Side-chain variants of a nanobody against a Tardiphaga immunity protein 63 domain-containing protein

Target sequence: MTPLEQVDHRIRVLAARIHAPEELLPGYRHVDSGRALIEHDGHFHYMFVERGERYDMRTTDDLDELMYWTFETITSAMAGTYELMHRNSNAGDIRRLRFAHQLALLGRLDPAWADRCRAGLDDILSRHPYVDGR

Starting nanobody sequence: AVQLQASGGGFVQPGGSLRLSCAASGFTFSRYTMGWFRQAPGKEREFVSAILWGGRLTYYADSVKGRFTISRDNSKNTVYLQMNSLRAEDTATYYCAAGGAFPPPDPPNFYWGQGTQVTVSS

This is the structural model for those sequences.
Amino acid sequence: MTPLEQVDHRIRVLAARIHAPEELLPGYRHVDSGRALIEHDGHFHYMFVERGERYDMRTTDDLDELMYWTFETITSAMAGTYELMHRNSNAGDIRRLRFAHQLALLGRLDPAWADRCRAGLDDILSRHPYVDGR
Amino acid sequence: AVQLQASGGGFVQPGGSLRLSCAASGFTFSRYTMGWFRQAPGKEREFVSAILWGGRLTYYADSVKGRFTISRDNSKNTVYLQMNSLRAEDTATYYCAAGGAFPPPDPPNFYWGQGTQVTVSS
């Protein structure tokens, strides 16, 4: 198995645990906009593609780090869809539902990933505090 | 500026059909999950349907499954709702919405459209 074949297999095993849609999984050669791209040239490179342009490239030799980046992104997208489907027009800040759902999904994969994600969400909230309507 | 323009509403008899459209501008449509909601007078706005950015995954409220079909055309920045076998309880203002972008923005965004009226009466 090539390194990318091993990565894809592990991603699909984890994705099945949270019922992640295949459309959210990364690609390995060419991707349409809205998917992450993973490349391997002796190191793993994780990046996003928008209208054919690559951006936000990150590099690691650590498979657990690559899996965290992948599933933090997948669960963020799943949580956004969940929020849209359960949106209440009279609720407070809609990010409350979205963030809680993401943490629950990550926690089913790895509690340490959920803790790490929570710290990142707290950092976002320090810059963009919740805004519960007026 | 973000704009979601819903259209295609009207009057229809029970059992009839309508097709709603929602044209989007001001954001990268292909990155967003799109959805339809509806609100009848005196009721809370409720979820009707959603479609992920790739167009293959769809979700429906139980009350519309088998009768409504959501679709999207990313080349036209448009989401559609085909409504068949319409009933009196489908009478509402229908809204389109965007959310659940991929990759997620920081801060997260969501958008509502202007509504279009659907009236089902004999």
């Amino acid at each position: 198995m090539t390194p990318l074949e091993q990565v894809d297999h592990r991603i699909r095993v984890l994705a099945a645990r949270i019922h992640a849609p295949e459309e959210l999984l990364p690609g390995y050669r060419h991707v349409d906009s809205g998917r992450a791209l993973i490349e391997h040239d002796g190191h793993f490179h994780y990046m996003f593609v928008e209208r054919g342009e690559r951006y936000d490239m990150r590099t690691t030799d650590d498979l657990d780090e690559l899996m965290y980046w992948t599933f933090e992104t997948i669960t963020s997208a799943m949580a956004g869809t969940y929020e849209l489907m359960h949106r209440n027009s009279n609720a407070g800040d809609i990010r409350r539902l979205r963030f809680a759902h993401q943490l629950a999904l990550l926690g089913r994969l790895d509690p340490a990933w959920a803790d790490r994600c929570r710290a990142g969400l707290d950092d976002i909230l320090s810059r963009h505090p919740y805004v519960d309507g007026r | 500026a973000v704009q979601l323009q819903a259209s295609g509403g009207g009057f229809v008899q029970p059992g009839g059909s309508l097709r709603l459209s929602c044209a989007a501008s001001g954001f990268t449509f292909s990155r967003y999950t799109m959805g339809w909601f509806r609100q009848a007078p005196g009721k809370e706005r409720e979820f009707v349907s959603a479609i992920l950015w790739g167009g293959r995954l769809t979700y429906y409220a139980d009350s519309v499954k088998g009768r409504f079909t959501i679709s999207r055309d990313n080349s036209k920045n448009t989401v559609y709702l085909q409504m068949n076998s319409l009933r009196a309880e489908d009478t509402a203002t229908y809204y389109c919405a965007a959310g659940g972008a991929f990759p997620p923005p920081d801060p997260p965004n969501f958008y509502w459209g202007q509504g279009t009226q659907v009236t089902v009466s004999s």

The site combined helical surfaces, including target residues Glu72 to Met85, with a loop at Gly34 and strands bearing Phe48, Glu50 and Tyr55. Each chain is numbered sequentially, without an antibody numbering scheme. All structures and binding effects here were predicted by computation, not observed in experiments.

1. The starting nanobody, the initial lead, received threonine in place of Pro104, a CDR3 residue resting on target Ser76. Predicted binding was unchanged, and proline was kept. Threonine only grazed Ser76 and nearby helical residues, apparently adding little.

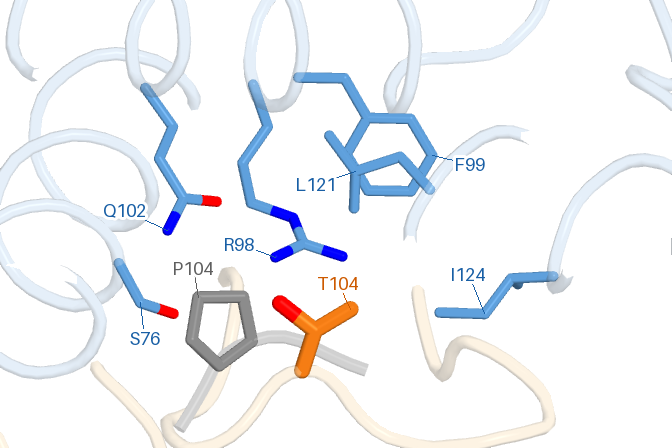
Threonine (orange) in place of Pro104 (gray, old binder overlaid on the new pose), with target Ser76, Arg98 and Ile124 in blue. In every panel, a dashed line is a polar contact in that particular model; the text follows the consensus of the predictions, so the two can differ.

2. In CDR2, asparagine was put in place of Leu52, which lightly touched target Glu23 and Thr81. Predicted affinity increased, making this the current lead. Asparagine made no lasting contact, so the benefit may have come through its neighbors: Trp53 now packed against target Gly34, and Leu57 against target Glu23.

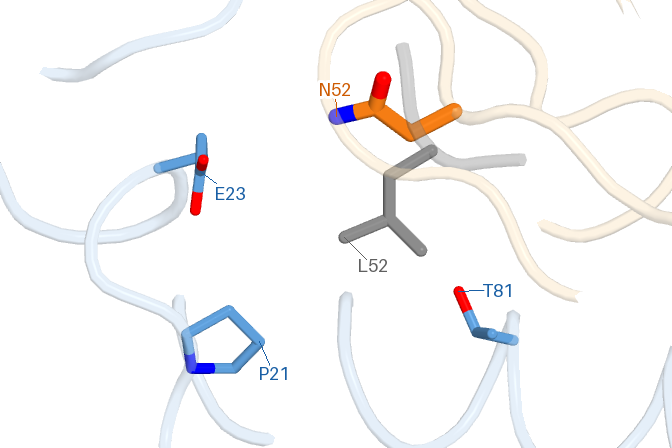
Asparagine in place of Leu52, with target Pro21, Glu23 and Thr81.

3. This design had aspartate in place of Thr33 (CDR1), which lay against target Leu84, and tyrosine in place of Phe102 (CDR3), which contacted target Gly34, Arg35, Phe48 and Thr73. Predicted binding was essentially unchanged, and neither was adopted. Aspartate hydrogen-bonded to target Thr81, while tyrosine preserved most of the ring's packing. Opposing effects could have cancelled.

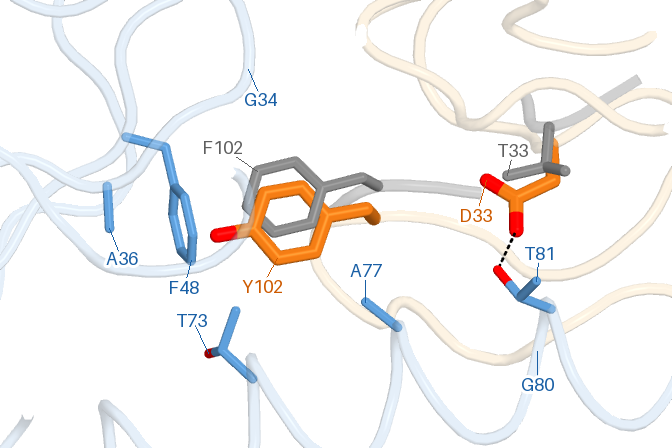
Tyrosine in place of Phe102 and aspartate in place of Thr33, with target Gly34, Phe48, Thr73 and Thr81.

4. Leucine in place of Ala50 (CDR2), which skimmed target Leu84, was paired with aspartate in place of Phe102, the ring against target Phe48. The pair was predicted to destabilize the complex and was dropped. Leucine reached target Thr81, Leu84 and Met85, but aspartate found no steady partner and the nanobody shifted. Lost aromatic packing may have outweighed any gain.

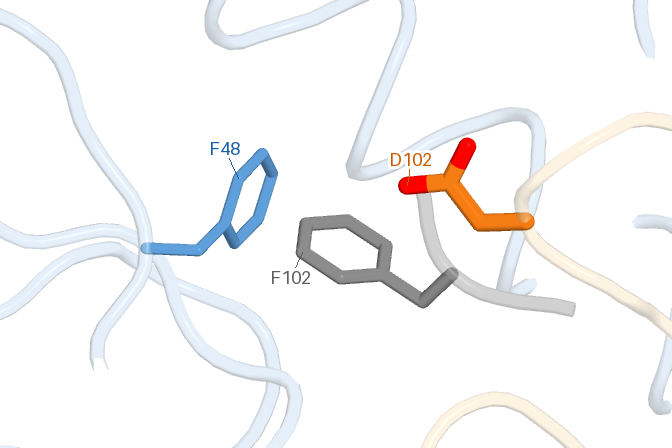
Aspartate in place of Phe102, with target Phe48 and the old binder overlaid on the new pose.

5. Isoleucine went in place of Arg31 (CDR1), which formed a salt bridge with target Glu50, and lysine in place of Leu57 (CDR2), which covered target Pro21, Glu23 and Leu24. Predicted affinity decreased sharply, so the current lead stood. Isoleucine merely brushed target Gly34, and lysine retained only Glu23. Losing either the charge pair or the nonpolar packing could have contributed.

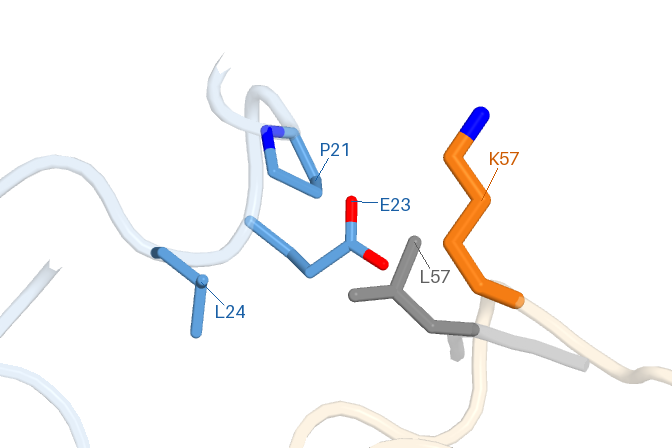
Lysine in place of Leu57, with target Pro21, Glu23 and Leu24.

6. Proline was tried in place of Trp53 (CDR2), which touched target Leu24, Gly34 and Ala77 and hydrogen-bonded to the Gly34 backbone. Predicted affinity held steady, and tryptophan stayed. Proline still met Gly34, and a new backbone hydrogen bond between binder Gly54 and target Ser33 perhaps compensated for the missing indole.

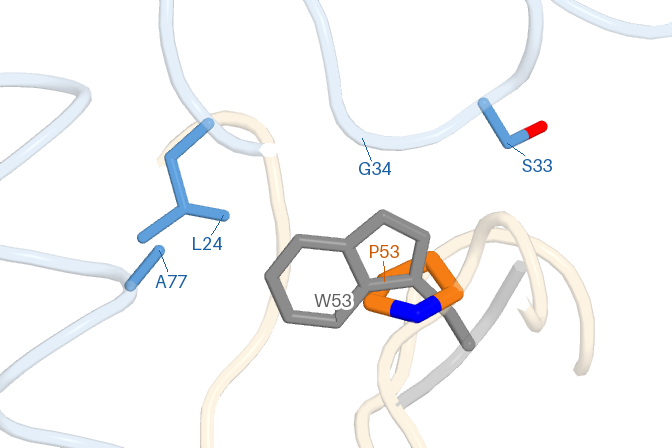
Proline in place of Trp53, with target Leu24, Ser33, Gly34 and Ala77.

7. Next came serine in place of Pro104, now only lightly touching target Ser76. With predicted binding unchanged, the current lead remained. The nanobody shifted, and serine grazed target Arg98 and Ile124. As with threonine, this side chain seemed to contribute little.

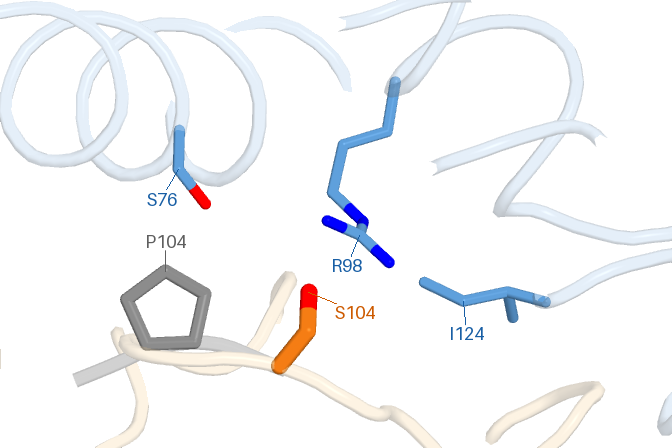
Serine in place of Pro104, with target Ser76, Arg98 and Ile124.

8. Leucine in place of Asn52, which lacked a steady partner, accompanied glutamine in place of Gly99 (CDR3), which scarcely reached target Leu84 and Arg87. Predicted binding was improved, and both were carried forward. Leucine made only glancing contacts, whereas glutamine packed against target Gly80 and Leu84 and hydrogen-bonded to Glu83 and the Gly80 backbone. Only Gln99 now differed from the start, so it accounted for the net gain, probably by filling space with a polar-tipped side chain.

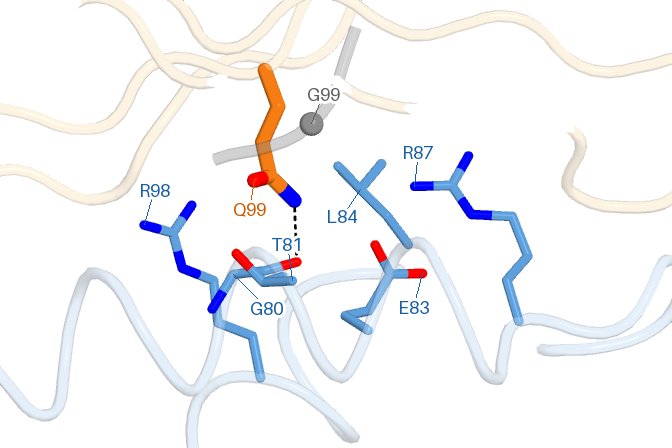
Glutamine in place of Gly99, with target Gly80, Glu83 and Leu84.

9. The mutations were arginine in place of Leu52, which brushed target Leu24 and Thr81, and aspartate in place of Phe110 (CDR3), which sat against target Leu84, Arg87 and Ile94. Predicted binding was greatly reduced, and both were discarded. Arginine packed against Leu24, aspartate held no stable contact, and the pose changed. Uncovering a largely nonpolar patch was a plausible cause, though arginine may have shared the blame.

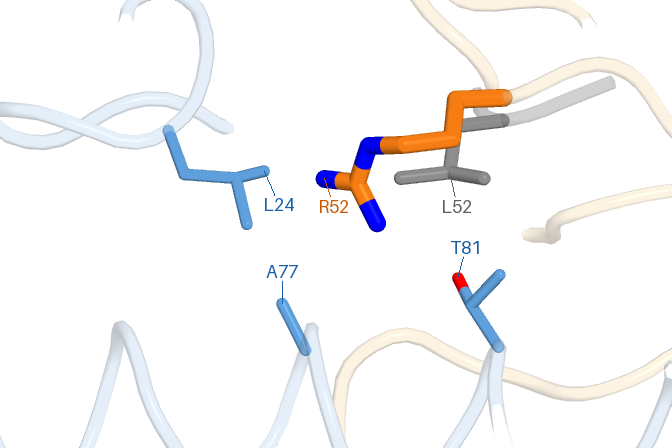
Arginine in place of Leu52, with target Leu24, Ala77 and Thr81.

10. This design carried isoleucine in place of Gln99, the hydrogen-bond partner of target Gly80 and Glu83, and glycine in place of Phe102, which contacted target Gly34, Phe48 and Thr73. Predicted affinity decreased, and neither was kept. Isoleucine packed well but could not form those bonds, and glycine lost the ring's contacts. Either loss might have mattered.

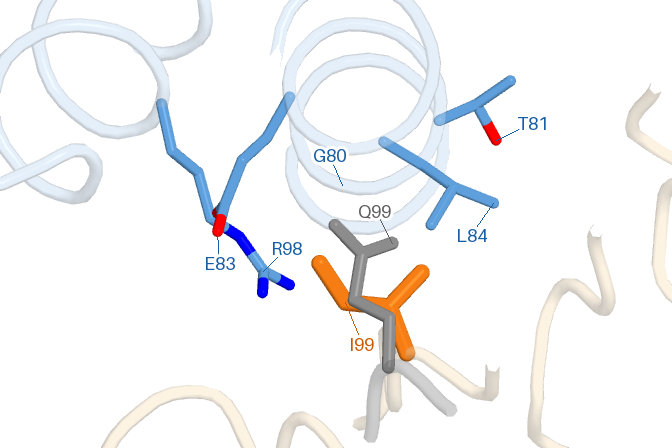
Isoleucine in place of Gln99, with target Gly80, Glu83, Leu84 and Arg98.

11. Aspartate in place of Thr33, which now just grazed target Leu84, was tested alone. It was predicted to destabilize the complex and was set aside. Aspartate also grazed Leu84, but binder Gly100 lost its backbone hydrogen bond to target Arg98. A charge beside leucine was probably unfavorable, a cost that Tyr102 may have masked in design 3.

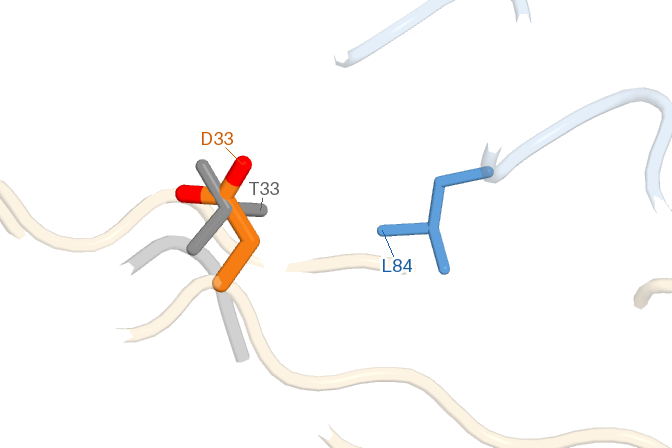
Aspartate in place of Thr33, with target Leu84.

12. Tyrosine was put in place of Arg31, which packed against target Glu50 and Tyr55 and paired with the glutamate's charge. Predicted binding was reduced, so arginine stayed. Tyrosine kept both packing partners, reached target Gly34 and hydrogen-bonded to Tyr55, suggesting that positive charge was worth more here than extra contact.

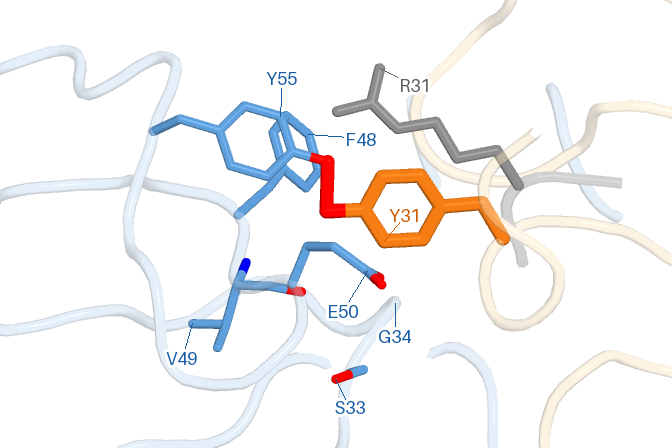
Tyrosine in place of Arg31, with target Gly34, Glu50 and Tyr55.

13. Lysine in place of Ser30 (CDR1), isoleucine in place of Gln99 and asparagine in place of Pro103 (CDR3) came together. Serine had hydrogen-bonded to target Glu50 and glutamine to target Gly80 and Glu83, while proline touched target Phe48. Predicted affinity decreased steeply, and none was retained. Lysine met target Ser33, isoleucine offered only packing, and the asparagine backbone bonded to target Ser76. The lost hydrogen bonds probably contributed, although no mutation was isolated.

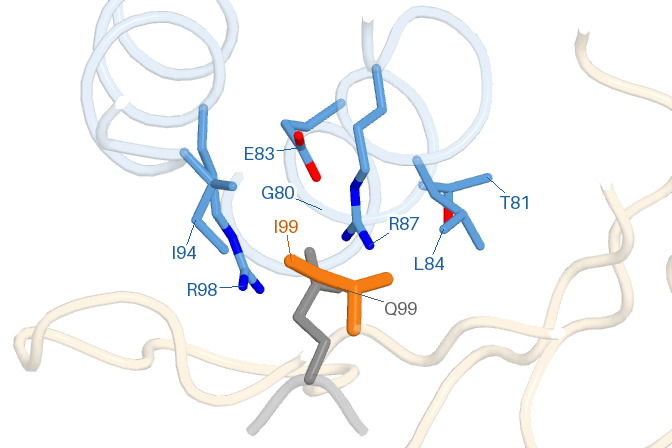
Isoleucine in place of Gln99, with target Gly80, Glu83 and Leu84.

14. Glycine went in place of Leu57, which lay across target Pro21, Glu23 and Leu24. Predicted binding was reduced, leaving the current lead intact. Glycine made only a backbone hydrogen bond to Glu23, and the nanobody moved. Leucine's bulk likely steadied this edge of the interface.

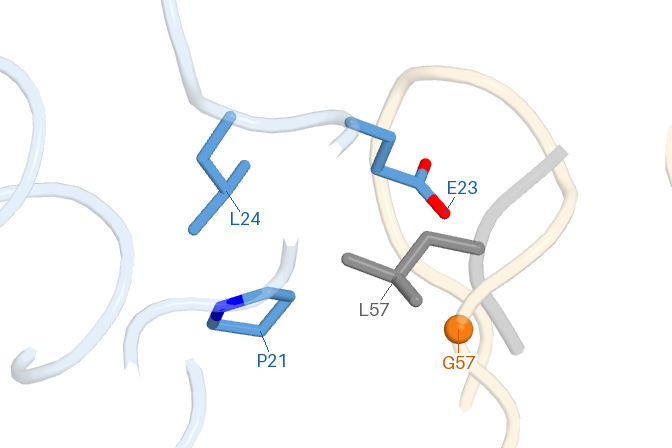
Glycine in place of Leu57, with target Pro21, Glu23 and Leu24.

15. This design combined isoleucine in place of Thr28 (CDR1), proline in place of Trp53 and tyrosine in place of Phe102. On the target, threonine had skimmed Glu50, tryptophan had met Gly34 and Ala77, and phenylalanine had covered Gly34, Phe48 and Thr73. The set was predicted to stabilize the complex and became the current lead. Isoleucine packed against Glu50, and proline brushed target Ser33 and Gly34. Tyrosine kept the ring's contacts and hydrogen-bonded to the Gly34 backbone, as tryptophan had. That exchange may have helped, but the credit could not be divided.

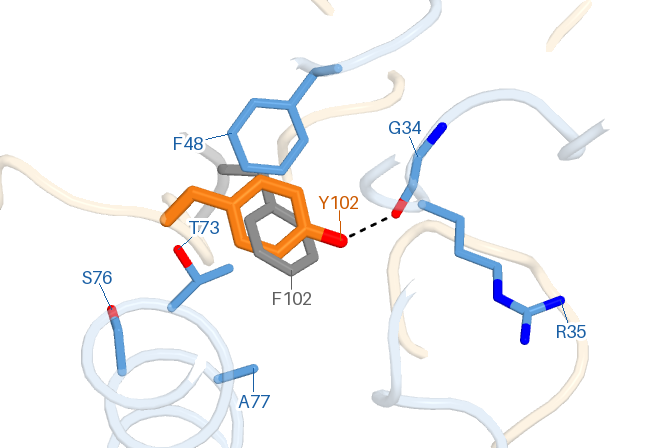
Tyrosine in place of Phe102, with target Gly34, Phe48 and Thr73.

16. Arginine was tried in place of Ile28, which rested on target Glu50. Predicted affinity increased, and the mutation joined the current lead. Arginine formed a salt bridge with target Glu53 and lay against Tyr55. Its length and charge apparently suited these acidic strands.

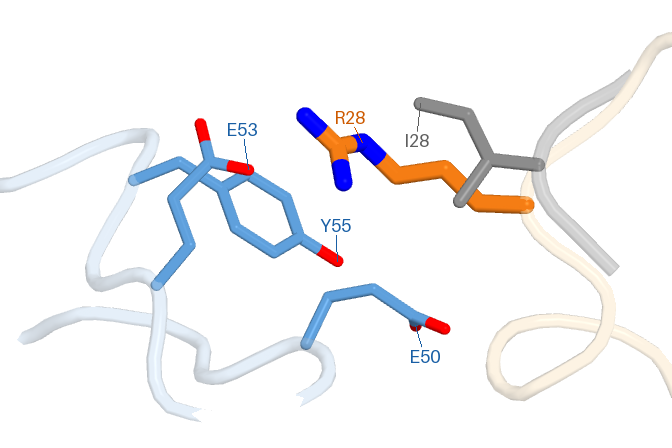
Arginine in place of Ile28, with target Glu50, Glu53 and Tyr55.

17. Isoleucine in place of Arg28, the partner of target Glu53 and Tyr55, was combined with leucine in place of Gln99, which touched target Gly80 and Leu84 and hydrogen-bonded to Glu83 and Arg98. The pair was predicted to destabilize the complex severely and was rejected. In the shifted pose, isoleucine had no lasting contact and leucine retained only Leu84. Removing polar interactions from two loops probably explained the drop.

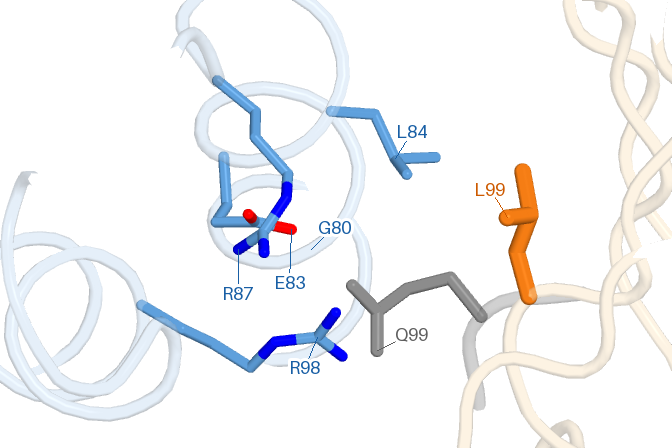
Leucine in place of Gln99, with target Gly80, Glu83, Leu84 and Arg98.

Design 16 was the best overall, with predicted binding much improved over the start. It differed by Arg28, Pro53, Gln99 and Tyr102.

Its sequence: AVQLQASGGGFVQPGGSLRLSCAASGFRFSRYTMGWFRQAPGKEREFVSAILPGGRLTYYADSVKGRFTISRDNSKNTVYLQMNSLRAEDTATYYCAAQGAYPPPDPPNFYWGQGTQVTVSS

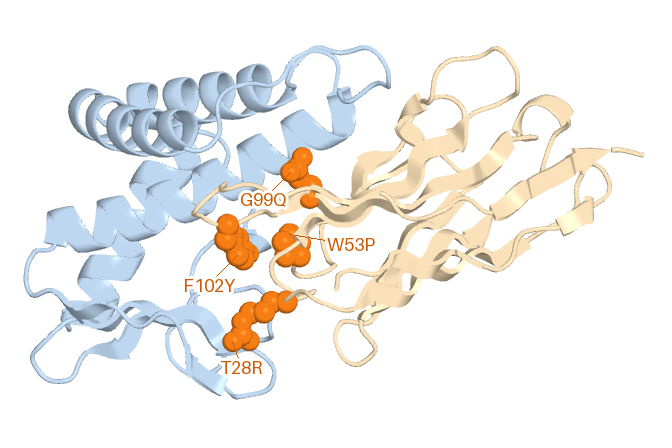
The final complex, with the target pale blue, the nanobody pale orange and side chains differing from the start as orange spheres.

The predictions favored a binder with arginines at 28 and 31 facing the target's acidic strands, and glutamine at 99 hydrogen-bonding to target Glu83. They favored nonpolar packing by Leu57 and, on evidence from combined mutations only, aromatic rings at 102 and 110, against target Phe48 and Leu84 respectively. Binder position 53 tolerated proline, and 104 accepted serine or threonine. The predictions disfavored aspartate at 33, tyrosine at 31 and glycine at 57, along with every combination that put a purely nonpolar side chain in place of Gln99 or removed the ring at 102 or 110.